The target is the flagellar protein FlbD from Micrococcales.

Target sequence: MIVVTRLNDRQFAINPDLIERIHVNPDTTLVMVDGAKYIVTESMTEVIDRIAYYRARVIALAHSGAAVDSGPQLGIVSDLDDSADRAEQAVPLRPRKI

Starting antibody Fv, numbered sequentially along each chain: VH: EVQLVESGGGLIQPGGSLRLSCAASGLTSRRGSASWVRQAPGKGLEWVSVISRNGEIEYADSVKGRFTISRDNSKNTLYLQMNSLRAEDTAVYYCARTSAELDSWGQGTLVTVSS VL: DIQMTQSPSSLSASVGDRVTITCQASQDIDDWLNWYQQKPGKAPKLLIYDARKLHTGVPSRFSGSGSGTDFTFTISSLQPEDIATYYCQQWYSSPWTFGQGTRLEIK

A model of the two together, with the target as the first chain:
Amino acid sequence: MIVVTRLNDRQFAINPDLIERIHVNPDTTLVMVDGAKYIVTESMTEVIDRIAYYRARVIALAHSGAAVDSGPQLGIVSDLDDSADRAEQAVPLRPRKI
Amino acid sequence: EVQLVESGGGLIQPGGSLRLSCAASGLTSRRGSASWVRQAPGKGLEWVSVISRNGEIEYADSVKGRFTISRDNSKNTLYLQMNSLRAEDTAVYYCARTSAELDSWGQGTLVTVSS
Amino acid sequence: DIQMTQSPSSLSASVGDRVTITCQASQDIDDWLNWYQQKPGKAPKLLIYDARKLHTGVPSRFSGSGSGTDFTFTISSLQPEDIATYYCQQWYSSPWTFGQGTRLEIK
């Protein structure tokens, strides 16, 4: 969720995964995948920056949860030269326990 | 419940200047773009200018360089400064808050440019 | 600028008739099109926004359709109070241009 501001200065949270496009003419309008339009006071650049920050935060949280089971954090990452033939790791297994 | 009241229209000679005002009464709903739209007698609607909430401005080509839109948010007032007036600028001038979710129009003010 | 071409320029119809007005944009404007009604001596009134959405308080006999460049406004059963001039307007990009209008009269 990201927080944006309506033209009456009241804030609301919107799911950025449901934004189809951002249109400027000259106010910023968020065009949703269902066709709804929301006119906001933030600029297009501000909305894009908030979306980027939201996604970075989601990725950071997923990495701190993901490090629990498969060993160190780098188990996700960069050492592809070892795991190329074992890439069937699916595996792991990384299920979310409840 | 925004009400819009235009003022400043009148008779002016070609080459003259007028300043139109649009006062918003009621609460401070700072709705989207604020616009001027005009209608020559017996003719259709013509968009003139818009100012966004953030101060971004556009003009119709027919008035660019002669007209200046501005806003005083402390007074809830939209302005249109009209310079170098021509006979074809004769029209009723409306202020409007025209966005997809909003339809607020004033009653209009008549500007007549004639010798 | 995006040119909006309305058809017809004037129209005469009887109470109860289905009335259709068309509007064509000179480029793709998606669904960023409004329809306005203007009665003599009055400011325009929004009827339809985003090509097909009915504005609050507008009777359901009014409707709109289309996207892209070709749009249609319909009155399903004409009433005497529908005598007015009707305008389409794009708000896809500045300047927010209007069609030239369609004058509707009752026979």

All structures and effects described here are computed predictions, not measurements, and real binding may differ.

## Heavy p.Gly32Tyr and p.Ser33Lys

The first mutant combines heavy p.Gly32Tyr and p.Ser33Lys in CDR-H1. Gly32 grazes target Leu7 and Asp27, while Ser33 hydrogen-bonds to that aspartate through both backbone and side chain. The predicted change in binding is a decrease, so the starting design remains the current lead. The mutant cannot be placed reliably on the target. The larger residues may crowd target Asp27, although their effects cannot be separated.

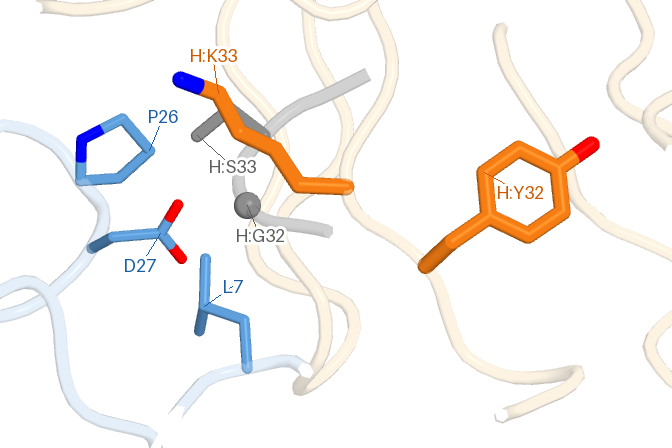
Heavy p.Gly32Tyr and p.Ser33Lys overlaid on the earlier pose, with old side chains in gray, new ones in orange, and target Leu7, Pro26 and Asp27 in blue. These views use one predicted model apiece and draw its polar contacts as dashes; the text follows the consensus of the predictions, so the two can differ.

## Light p.Tyr92Leu

Light p.Tyr92Leu replaces a CDR-L3 tyrosine that rests against target His23 and hydrogen-bonds to it through the backbone. This mutant is expected to bind about as avidly as the current lead and is not retained. Leucine preserves both interactions, and heavy Ser33 gains contact with target Pro26. The aromatic ring therefore seems dispensable.

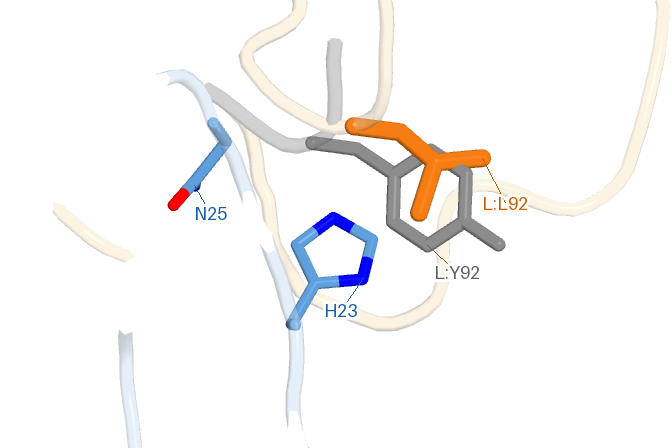
Light p.Tyr92Leu with target His23 and Asn25.

## Light p.Trp32Gln

In CDR-L1, light p.Trp32Gln replaces a tryptophan lying across target His23, Thr29, Val31 and Lys37. The predicted effect on affinity is strongly detrimental, and the current lead stands. No dependable binding geometry emerges. Glutamine, being smaller and more polar, probably cannot substitute for the broad face of the indole.

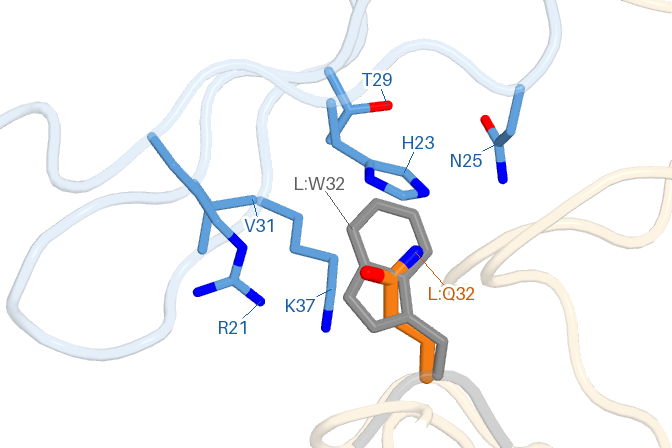
Light p.Trp32Gln overlaid on the earlier pose, with target Arg21, His23, Asn25, Thr29, Val31 and Lys37.

## Heavy p.Ser52His

Heavy p.Ser52His alters a CDR-H2 serine that sits against target Pro26. With this mutation, the modelled affinity falls, and the serine is kept. The mutant's placement is uncertain, but an imidazole ring may be too large for the space beside the rigid proline.

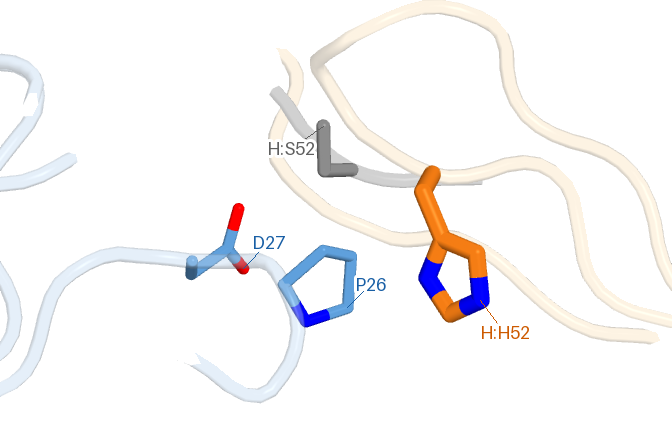
Heavy p.Ser52His with target Pro26 and Asp27.

## Heavy p.Asn54Arg

Heavy p.Asn54Arg lengthens a CDR-H2 residue that only brushes target Thr41. The model suggests that this enhances recognition of the target, and the mutant becomes the current lead. The arginine hydrogen-bonds to target Thr28 and to the backbone of Pro26, Thr41 and Glu42, while lying against Glu42 and Ser43. Its reach and multiple hydrogen-bond donors probably engage acceptors that asparagine leaves unused.

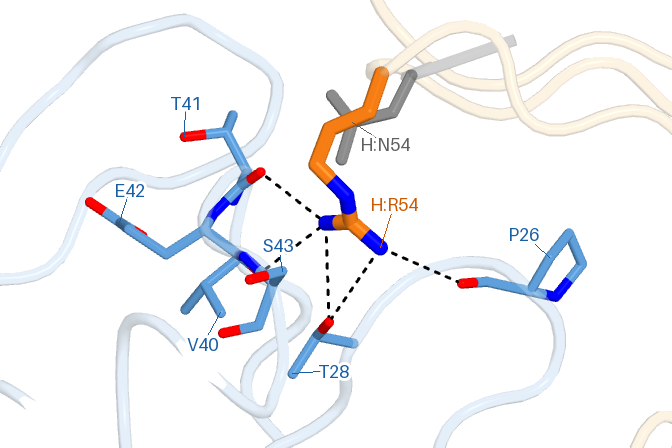
Heavy p.Asn54Arg with target Pro26, Thr28 and Val40 to Ser43.

## Light p.Asp31Gln

Light p.Asp31Gln neutralizes a CDR-L1 aspartate that forms a salt bridge with target Lys37. In the prediction, the mutant appears to bind less tightly than the current lead and is set aside. Glutamine makes only marginal contact with the lysine, which suggests that polarity alone cannot replace the negative charge.

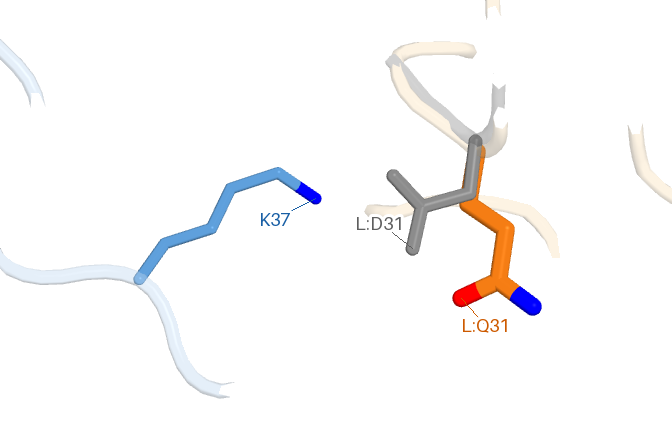
Light p.Asp31Gln with target Lys37.

## Heavy p.Arg53Val and p.Ala100Leu

This mutant pairs heavy p.Arg53Val in CDR-H2 with p.Ala100Leu in CDR-H3. Arg53 contacts target Leu7 and Thr41, forms a salt bridge with Asp9 and makes a backbone hydrogen bond to Asp27, whereas heavy Ala100 scarcely reaches target Ile39. The computed change in binding is an increase, and both mutations enter the current lead.

Valine keeps the arginine's contacts except for the salt bridge. Leucine settles against target Lys37 and Ile39, while light Trp91 loses its contact with that lysine. The added nonpolar packing may outweigh the lost charge pair, but neither mutation is tested alone.

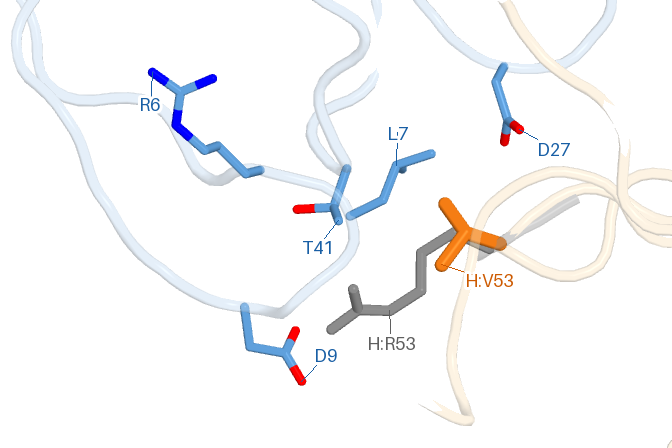
Heavy p.Arg53Val with target Arg6, Leu7, Asp9, Asp27 and Thr41.

## Heavy p.Thr28Ser

Heavy p.Thr28Ser trims a CDR-H1 residue with no persistent target contact. The mutant is predicted to bind about as avidly as the current lead, which is kept. Serine likewise stays off the target. Nearby heavy Arg30 gains a salt bridge with target Asp9, without evident benefit.

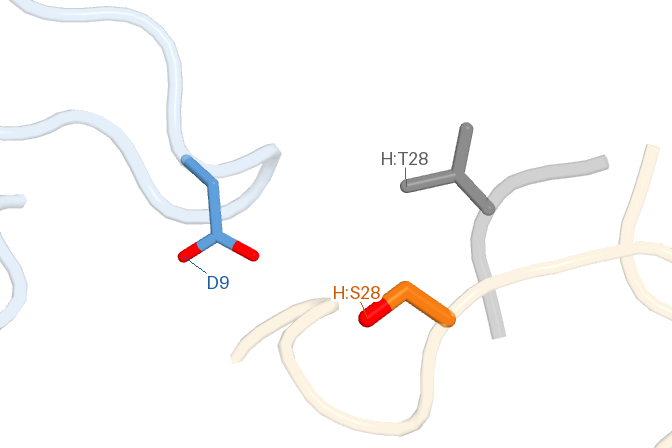
Heavy p.Thr28Ser with target Asp9, the earlier binder overlaid on the new pose.

## Heavy p.Ser52Ala

Heavy p.Ser52Ala removes the hydroxyl from the serine adjoining target Pro26. Essentially no effect on affinity is expected, and the mutation is not adopted. Alanine still meets the proline, so that contact seems not to need the hydroxyl. Heavy Arg54 gains a salt bridge with target Glu46 but loses hydrogen bonds to Thr28 and the backbone of Pro26 and Thr41, changes that may cancel.

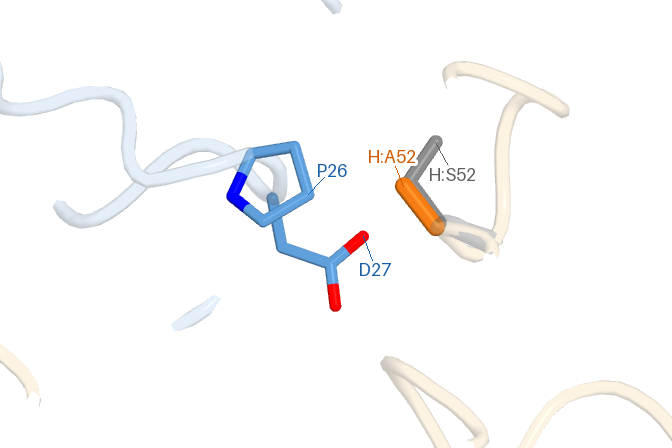
Heavy p.Ser52Ala with target Pro26 and Asp27.

## Heavy p.Ser52Gly

Heavy p.Ser52Gly removes the same side chain from beside target Pro26 altogether. The predicted affinity rises, and this mutant becomes the current lead. Glycine only skims target Pro26 and Asp27, but heavy Glu56 now rests on the proline, despite approaching the like-charged Asp27. Considered with the histidine and alanine mutants, this suggests a confined site where extra room or backbone freedom helps the loop settle.

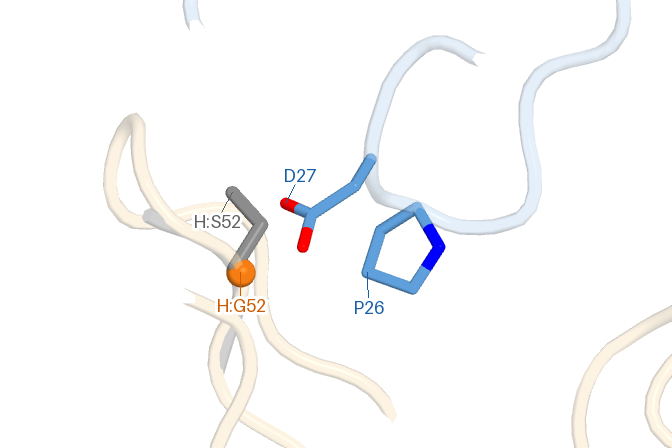
Heavy p.Ser52Gly with target Pro26 and Asp27.

## Light p.Trp96His

Light p.Trp96His replaces a CDR-L3 tryptophan that hydrogen-bonds to the backbone of target Asn25. The model suggests that recognition is largely unaffected, and the tryptophan stays. Histidine makes the same bond, probably because it also offers a ring NH, although light Tyr92 loses its backbone bond to target Asn25.

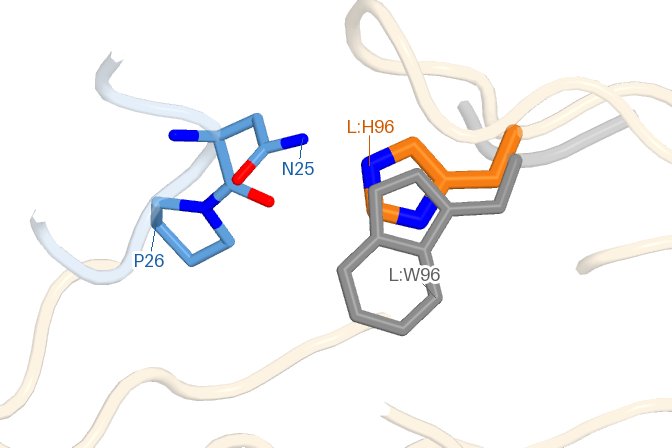
Light p.Trp96His with target Asn25 and Pro26.

## Heavy p.Arg31Lys

Heavy p.Arg31Lys exchanges a CDR-H1 arginine that, in the current lead, lies against target Asp9 and forms a salt bridge with it. The modelled mutant appears to bind about as tightly and is not carried forward. Lysine reproduces both interactions, suggesting that either cation serves.

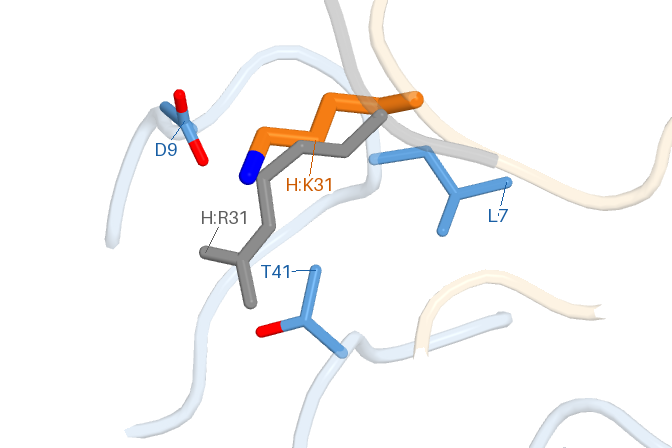
Heavy p.Arg31Lys with target Leu7, Asp9 and Thr41.

## Heavy p.Glu56Asp and p.Ile57Thr

Heavy p.Glu56Asp and p.Ile57Thr alter neighbors in CDR-H2. The glutamate touches target Pro26 near Asp27, while the isoleucine has no stable target contact. No appreciable change in binding is predicted, and neither mutation is kept. The shorter aspartate avoids the close like-charge pairing but nearly loses the proline, possibly an even trade. Threonine remains unengaged.

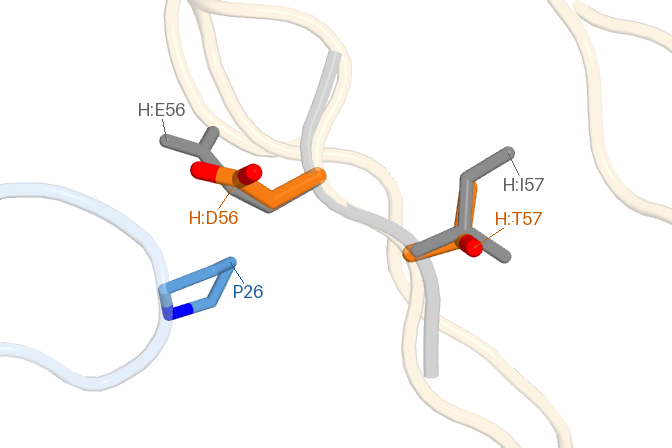
Heavy p.Glu56Asp and p.Ile57Thr with target Pro26.

## Heavy p.Glu101Asp

Heavy p.Glu101Asp shortens a CDR-H3 residue that makes no sustained contact with the target. The mutant is expected to bind much as the current lead does, so the lead is unchanged. Aspartate keeps the charge and also finds no target partner, which probably explains the result.

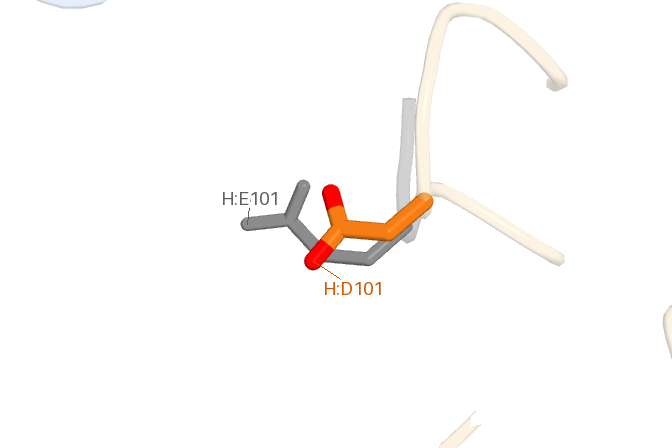
Heavy p.Glu101Asp, with no target residue near enough to show.

## Light p.Ser94Asn

Light p.Ser94Asn enlarges a CDR-L3 serine at the fringe of target Asn25 and Pro26. Little or no effect on affinity is expected, and serine is retained. The asparagine lies against target Asn25, but heavy Glu56 loses its packing against target Pro26, perhaps offsetting the gain.

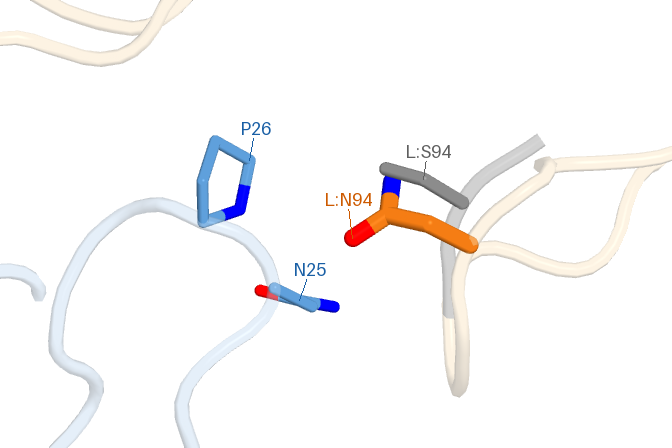
Light p.Ser94Asn with target Asn25 and Pro26.

## Light p.Ser94Ala

Light p.Ser94Ala removes the hydroxyl from this serine, which lightly touches target Asn25 and Pro26. The computed affinity stays about where it was, and the current lead is kept. Alanine makes no lasting contact, consistent with a peripheral position that contributes little.

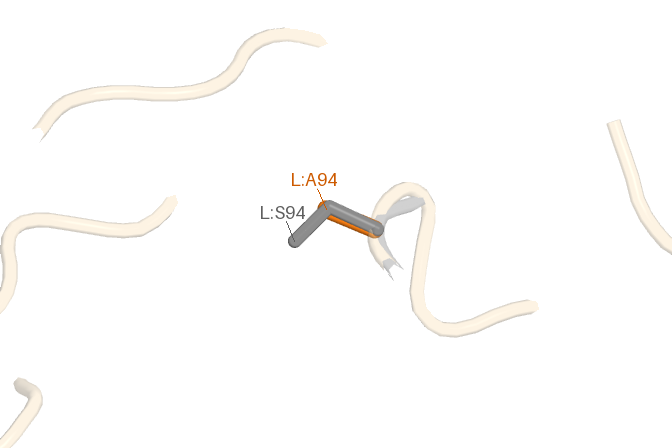
Light p.Ser94Ala, with the earlier binder overlaid on the new pose and no target residue near enough to show.

## The resulting design and the target's preferences

The best design carries heavy p.Ser52Gly, p.Arg53Val, p.Asn54Arg and p.Ala100Leu, with an unchanged light chain. It is predicted to bind far better than the starting design, although confidence in its modelled interface is moderate.

Final sequence: VH: EVQLVESGGGLIQPGGSLRLSCAASGLTSRRGSASWVRQAPGKGLEWVSVIGVRGEIEYADSVKGRFTISRDNSKNTLYLQMNSLRAEDTAVYYCARTSLELDSWGQGTLVTVSS VL: DIQMTQSPSSLSASVGDRVTITCQASQDIDDWLNWYQQKPGKAPKLLIYDARKLHTGVPSRFSGSGSGTDFTFTISSLQPEDIATYYCQQWYSSPWTFGQGTRLEIK

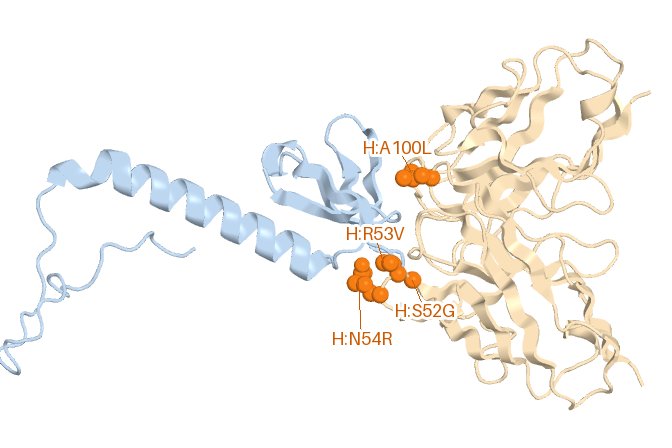
The final complex, with the target in pale blue, the binder in pale orange and the mutated side chains as orange spheres.

On the light chain, the predictions favor a broad aromatic residue at 32 against target His23, Thr29 and Lys37, and an acid at 31 paired with that lysine. Light Asp30 and Asp50 add salt bridges to target Arg21 and Lys37, respectively, though neither is varied. Light positions 91, 92 and 96 hydrogen-bond along target His23 and Asn25, with leucine tolerated at light 92 and histidine at light 96.

On the heavy chain, the predictions favor glycine at 52 beside target Pro26, and arginine at 54 to reach the backbone around target Thr41. Heavy Val53 and Leu100 are favored as a pair, the leucine covering target Lys37 and Ile39. Either arginine or lysine at heavy 31 suits target Asp9, and heavy Ser33 supplies hydrogen bonds to target Asp27. The predictions argue against bulk at heavy 52 or at heavy 32 and 33 together, against neutralizing light Asp31, and against exchanging light Trp32 for a smaller polar residue.